Side-chain replacements in a minibinder against a phage protein

The target is a phage protein from unclassified Caudoviricetes, possibly a single domain of it.

Target sequence: MKTDDIIMLDCKKEGNRELINKFLWKVKPCAKILEKNHYTRTEIAPIELLEQVLHGMCERYPYKLQQIWTYSEEKKFKFYHMGVIHVTDTYEWLGDVNGVTLWEVVAKAIIKIYADLKKEKTEQ

Starting minibinder sequence: MTVFIVGDRARVLGPDEDVDEDEVDRLLKEGRHVQIIKVDEYPTERQLEQYKGAARRAAAEFDRRAQ

The predicted pose of the binder on its target:
């Protein structure tokens, strides 16, 4: 399953959160922290550990995460929408991830950043 | 700081500025989306256009998932 396919999954659909979680094990820093904390590949990764991974990626590499909260009276809920910014010498937009929970948005941001890092590494 | 977005329009609220809650309530009752983005610094024009684009995509995705 490609990165673009996994990022487009909607966690409101049955099984999609589990598919995303399984994909996180392909992200080396996720696999490392989850193994260290004795998680299995079927257990949903705790948001706190994913936030640590994301924070570390954004400190080590030139990424910045912007959160967008969307409000609508008809739905009466928050919708998290994150832009990922790849800052080199200018503010360049890497792309968006979407979700209705913080877990969904953070997991997808990790996956998108990791894919960008792998692409850069391959070209070197 | 806060960027307040409705449709194509963006306003930058400083750290001491409050969101006009009556305006928000009115917009929501009209069926509009209201987007709020927290930022660390005053955005450039380029950044504001990027935020408006992201807000437009977020609103569309919000509507799609609501179906």

All structures and outcomes here are computed predictions of binding, not measurements.

The first mutant, Q47L+A58Y+F62V, alters the binder's second helix. The old residues have no assignable contacts, because the starting design cannot be placed reliably on the target. The computed result is weaker binding. The mutant's position is equally uncertain, leaving the loss unexplained.

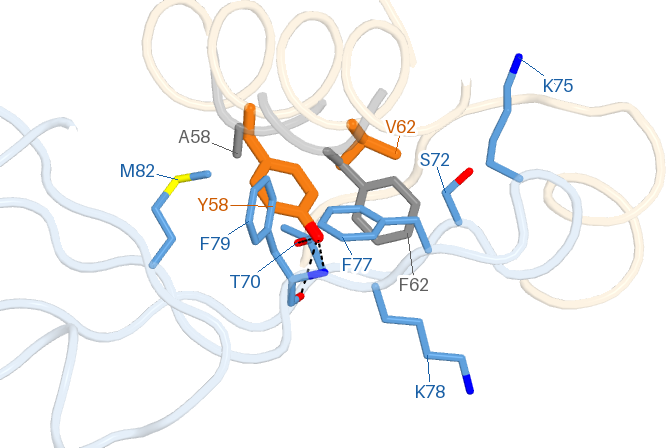
A58Y+F62V near target Thr70, Phe77 and Phe79, with old side chains gray, new ones orange and target residues blue. Dashes in these pictures mark polar contacts in a single prediction; only those that persist from model to model count as bonds in the text.

D40L replaces an acidic loop residue, again without known partners. Predicted binding comes out weaker than for the starting design. No dependable pose emerges to suggest why.

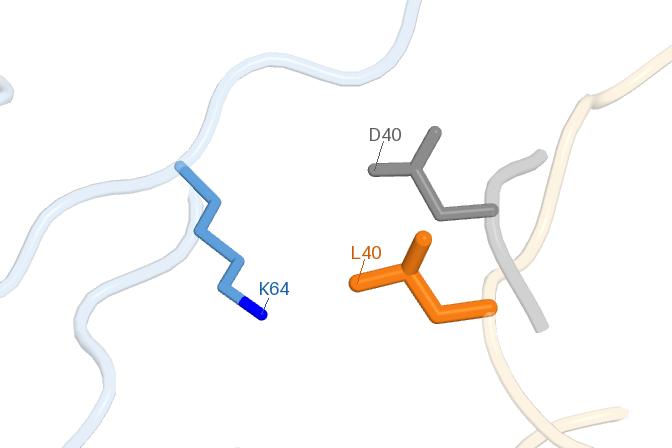
D40L with target Lys64.

R65Y exchanges an arginine of undetermined contacts, late in the second helix, for tyrosine. Modelled binding rises sharply, and this becomes the working design. In the now well-defined complex, Tyr65 lies against target Asp10, Phe77, Phe79, Asn98, Gly99 and Val100. It hydrogen-bonds to target Asn98 and Glu104 and, through its backbone, to Lys12. A ring tipped with a hydroxyl probably suits this partly aromatic, partly polar site better than a flexible cation.

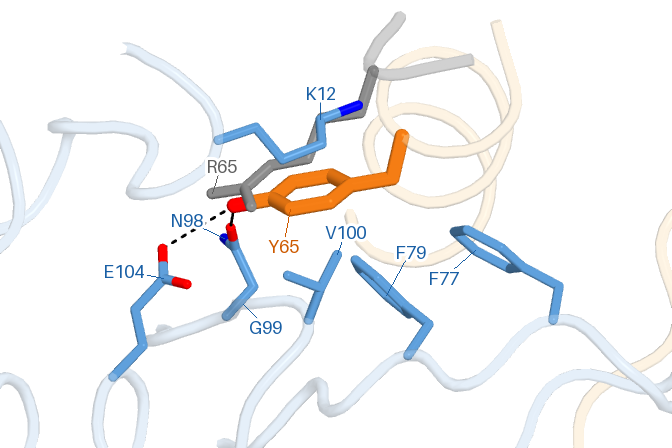
R65Y among target Lys12, Phe77, Phe79, Asn98 and Glu104.

R46L+R57Q+Y65M replaces that tyrosine along with binder Arg46, which hydrogen-bonds to the backbone of target Thr90, and Arg57, which forms a salt bridge with target Asp96. Predicted affinity turns out far lower. The pose becomes uncertain, plausibly because a ring, a charge pair and a hydrogen bond disappear together, though their shares cannot be separated.

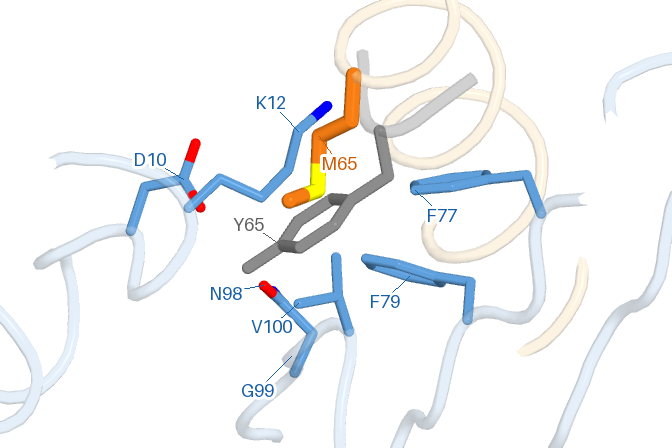
Y65M with target Asp10, Phe77, Phe79 and Asn98.

E21L+Q50E+Y65F also changes Tyr65. Of the other binder residues, Glu21 in the first helix grazes target Tyr71, while Gln50 in the second rests on target Trp93 and hydrogen-bonds to the Tyr91 backbone. The model makes this a much worse binder. It finds no reliable pose. Phenylalanine lacks the hydroxyl and glutamate cannot donate glutamine's hydrogen bond, so either loss could matter, as could Leu21.

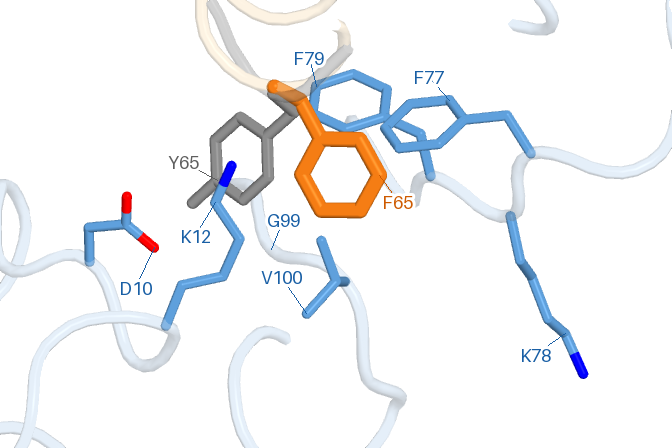
Y65F overlaid on the earlier design's pose, near target Phe77, Phe79 and Val100.

F62P replaces a binder ring that sits against target Thr70, Ser72, Phe77 and Phe79. The calculation gives far weaker binding. The complex is no longer well defined, probably because proline both removes the ring and distorts the helix leading to Tyr65.

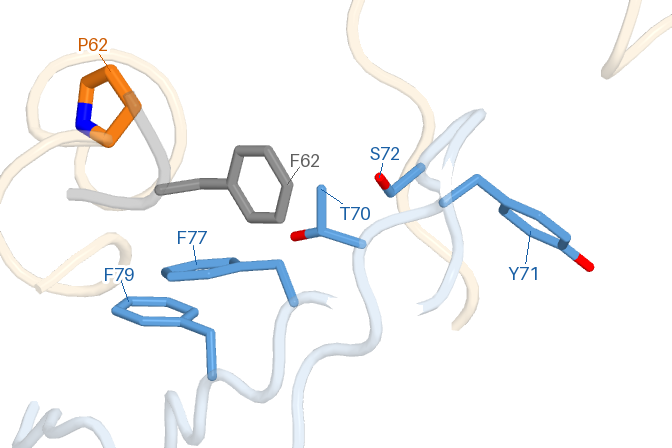
F62P overlaid on the earlier design's pose, near target Thr70, Phe77 and Phe79.

E61K reverses the charge of a neighbouring binder residue that touches target Phe79 and Asn98. Predicted binding comes out much weaker than for the working design. The mutant cannot be placed with confidence. Glu61 had no salt bridge to the target, so its contacts offer little explanation; lysine might instead repel Arg57, a turn away on the binder's helix.

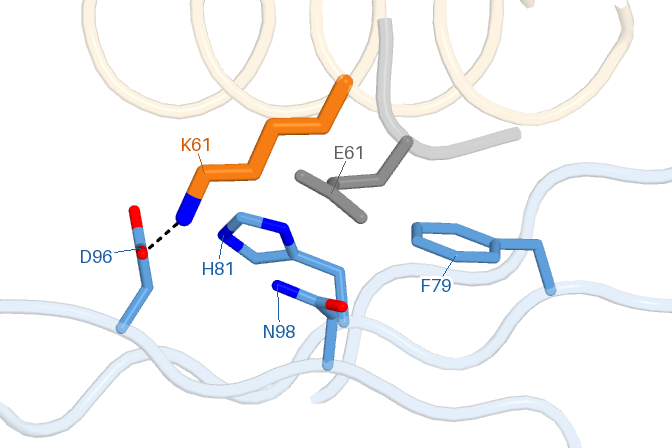
E61K with target Phe79, His81, Asp96 and Asn98.

I36L+F62Y combines a replacement of Phe62 with one in the binder's third strand, where Ile36 pairs backbone to backbone with target Trp69 and lies against Trp69 and Tyr71. Binding rises in the model, and both replacements are carried forward. Leu36 retains the pairing and the Tyr71 contact, while Tyr62 touches target Thr70, Phe77 and Phe79. Neither adds a partner, so the contacts do not account for the gain.

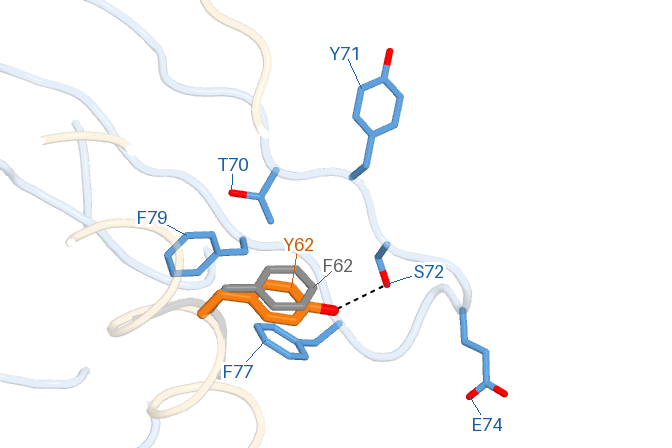
F62Y with target Thr70, Ser72, Phe77 and Phe79.

L28I+Q47M alters Leu28, which reaches from the binder's first helix to target Tyr71, Ser72 and Glu73, and Gln47, which only brushes target Tyr91. Computed affinity turns out lower. Met47 settles against Tyr91, but Ile28 loses Glu73, and amid other shifts binder Val24 and Val34 no longer pack against Tyr71. Branching close to the backbone may fit position 28 poorly, although that replacement is not isolated.

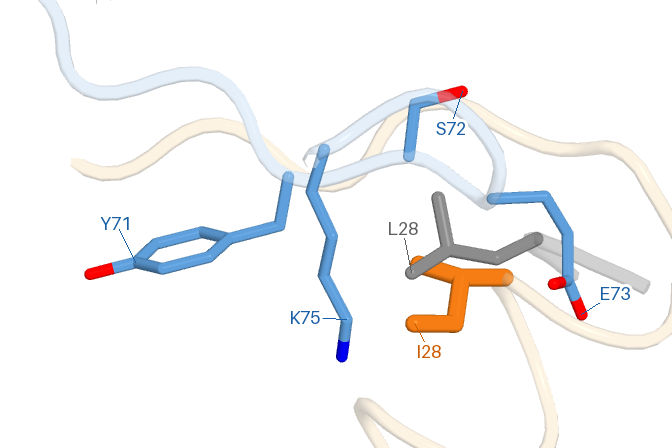
L28I with target Tyr71, Ser72 and Glu73.

Q47N alone shortens the glutamine at the edge of target Tyr91. The prediction is a worse binder. Asn47 makes the same marginal contact, so the cause may be asparagine's lower preference for helices.

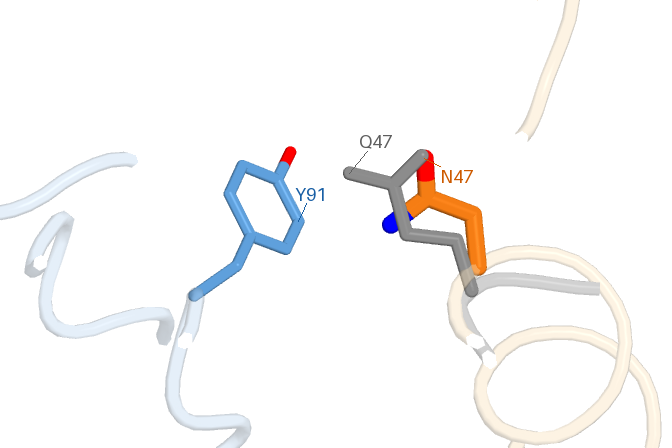
Q47N with target Tyr91.

D40S+R57N+Q67R replaces binder Arg57, the partner of target Asp96, and the loop residues Asp40 and Gln67, which have no persistent target contacts. The computed outcome is far weaker binding. No trustworthy pose remains. Loss of the salt bridge is the likeliest cause, though Arg57 is again not changed alone.

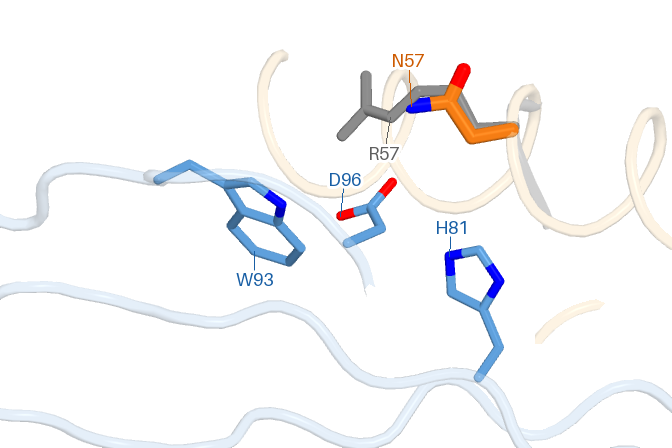
R57N overlaid on the earlier design's pose, near target His81, Trp93 and Asp96.

Q35H changes a third-strand residue that lies across target Ile68, Trp69 and Thr70. Predicted binding comes out stronger, and the mutant becomes the working design. His35 touches only Thr70 but now hydrogen-bonds to it. Some hydrophobic packing is lost elsewhere, while binder Tyr62 gains a hydrogen bond to the target Lys75 backbone, Tyr65 gains one to Lys108, and Ala66 meets Lys75. The benefit may come from both the new local bond and this resettling of the helix.

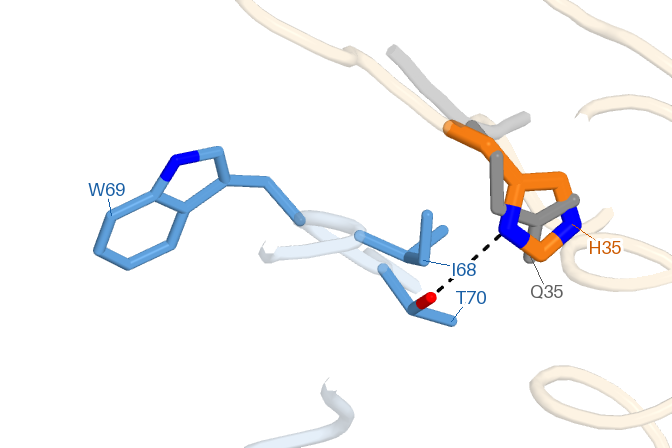
Q35H with target Ile68, Trp69 and Thr70.

In E21D+K38P+Q47M, binder Glu21 has no lasting target contact, Lys38 hydrogen-bonds through its backbone to target Gln66, and Gln47 by now rests on target Tyr91. Modelled binding rises, and all three replacements are kept. Asp21 stays clear of the target and Met47 stays on Tyr91. Pro38 preserves the backbone bond and adds packing against target Gln67 and Trp69, while binder His33 reaches target Ser72 and Tyr62 bonds to the Glu74 backbone. Proline is a plausible contributor, since it may also stiffen the strand's end, but no mutant tests it separately.

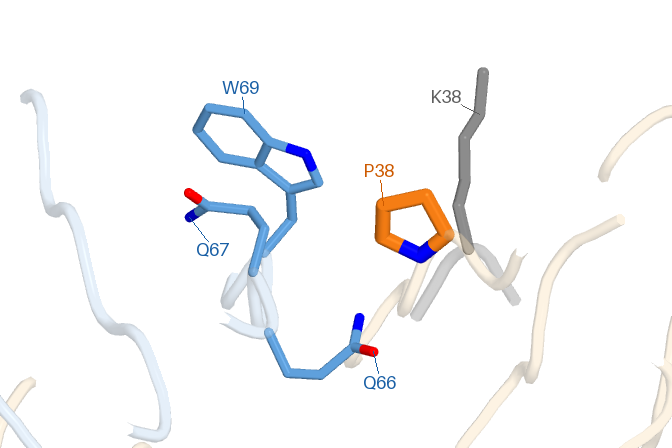
K38P with target Gln66, Gln67 and Trp69.

Y62I replaces a ring that now contacts target Thr70, Ser72, Phe77 and Phe79 and hydrogen-bonds to the backbone of Ser72, Glu74 and Lys75. Predicted affinity turns out lower. Ile62 keeps only Thr70 and Phe79, and binder Tyr65 and Ala66 also lose hydrogen bonds. A short aliphatic side chain apparently cannot span the gap between the target's phenylalanines and this loop.

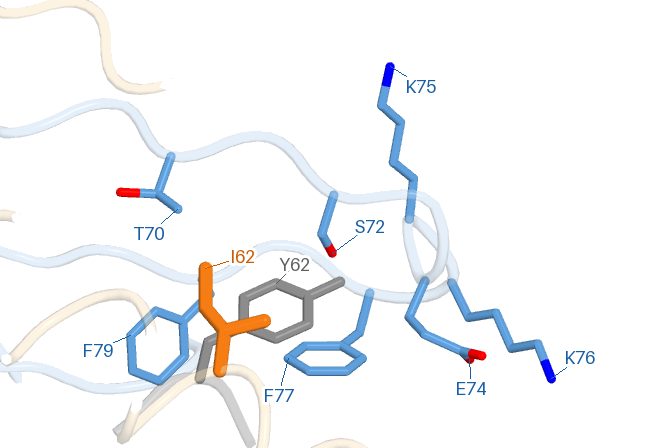
Y62I with target Thr70, Ser72, Lys75, Phe77 and Phe79.

E61W puts a large ring where binder Glu61 touches target Phe79 and Asn98. This is computed to be a worse binder. Trp61 adds target Gly99, but binder Tyr62 leaves Thr70, and Tyr65 loses Phe79 and a hydrogen bond to Asn98. The extra bulk seems to displace both tyrosines.

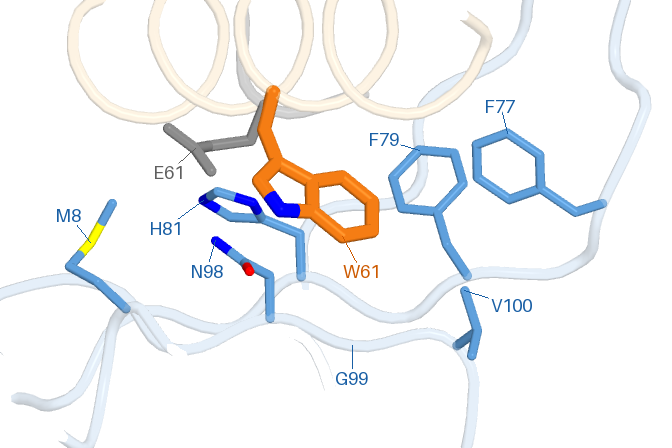
E61W with target Phe79, His81, Asn98 and Gly99.

L28M changes the binder leucine currently resting on target Tyr71 and Ser72. The model gives essentially unaltered binding, and the working design retains leucine. Met28 also reaches target Glu73, suggesting that extra contact here adds little.

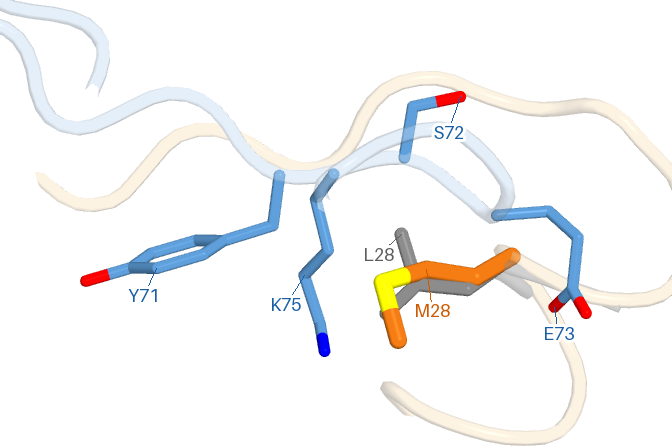
L28M with target Tyr71, Ser72 and Glu73.

The best design overall carries E21D+Q35H+I36L+K38P+Q47M+F62Y+R65Y. It has a well-defined modelled interface and is predicted to bind far better than the starting design.

Final sequence: MTVFIVGDRARVLGPDEDVDDDEVDRLLKEGRHVHLIPVDEYPTERMLEQYKGAARRAAAEYDRYAQ

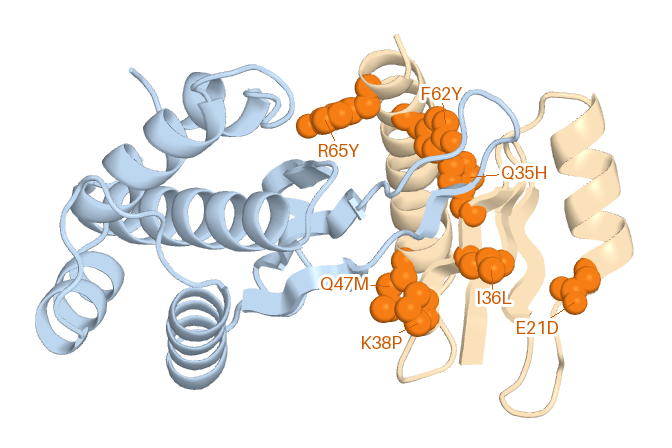
The whole final complex, with the target pale blue, the binder pale orange and side chains that differ from the start as orange spheres.

Against this target, the predictions favor a binder that pairs a strand with target Trp69 and Tyr71 and lays a helix alongside. On that helix, Tyr65 gives the clearest gain, combining packing on target Phe77 and Phe79 with hydrogen bonding to Asn98. Position 62 does best with an aromatic ring, here a tyrosine that also reaches the backbone of the target loop from Ser72 to Lys75. The strand pairs through binder Val34 and Leu36, and favors histidine at 35 facing target Thr70 and, less certainly, proline at 38.

Binder Arg57 opposite target Asp96, and the hydrogen-bond donors Arg46 and Gln50, appear worth keeping, although they are only replaced in combination. Leucine and methionine serve about equally at 28. The predictions disfavor proline or isoleucine at 62, lysine or tryptophan in place of Glu61, and asparagine at 47. Added contact is no advantage in itself, particularly where it disturbs the two tyrosines.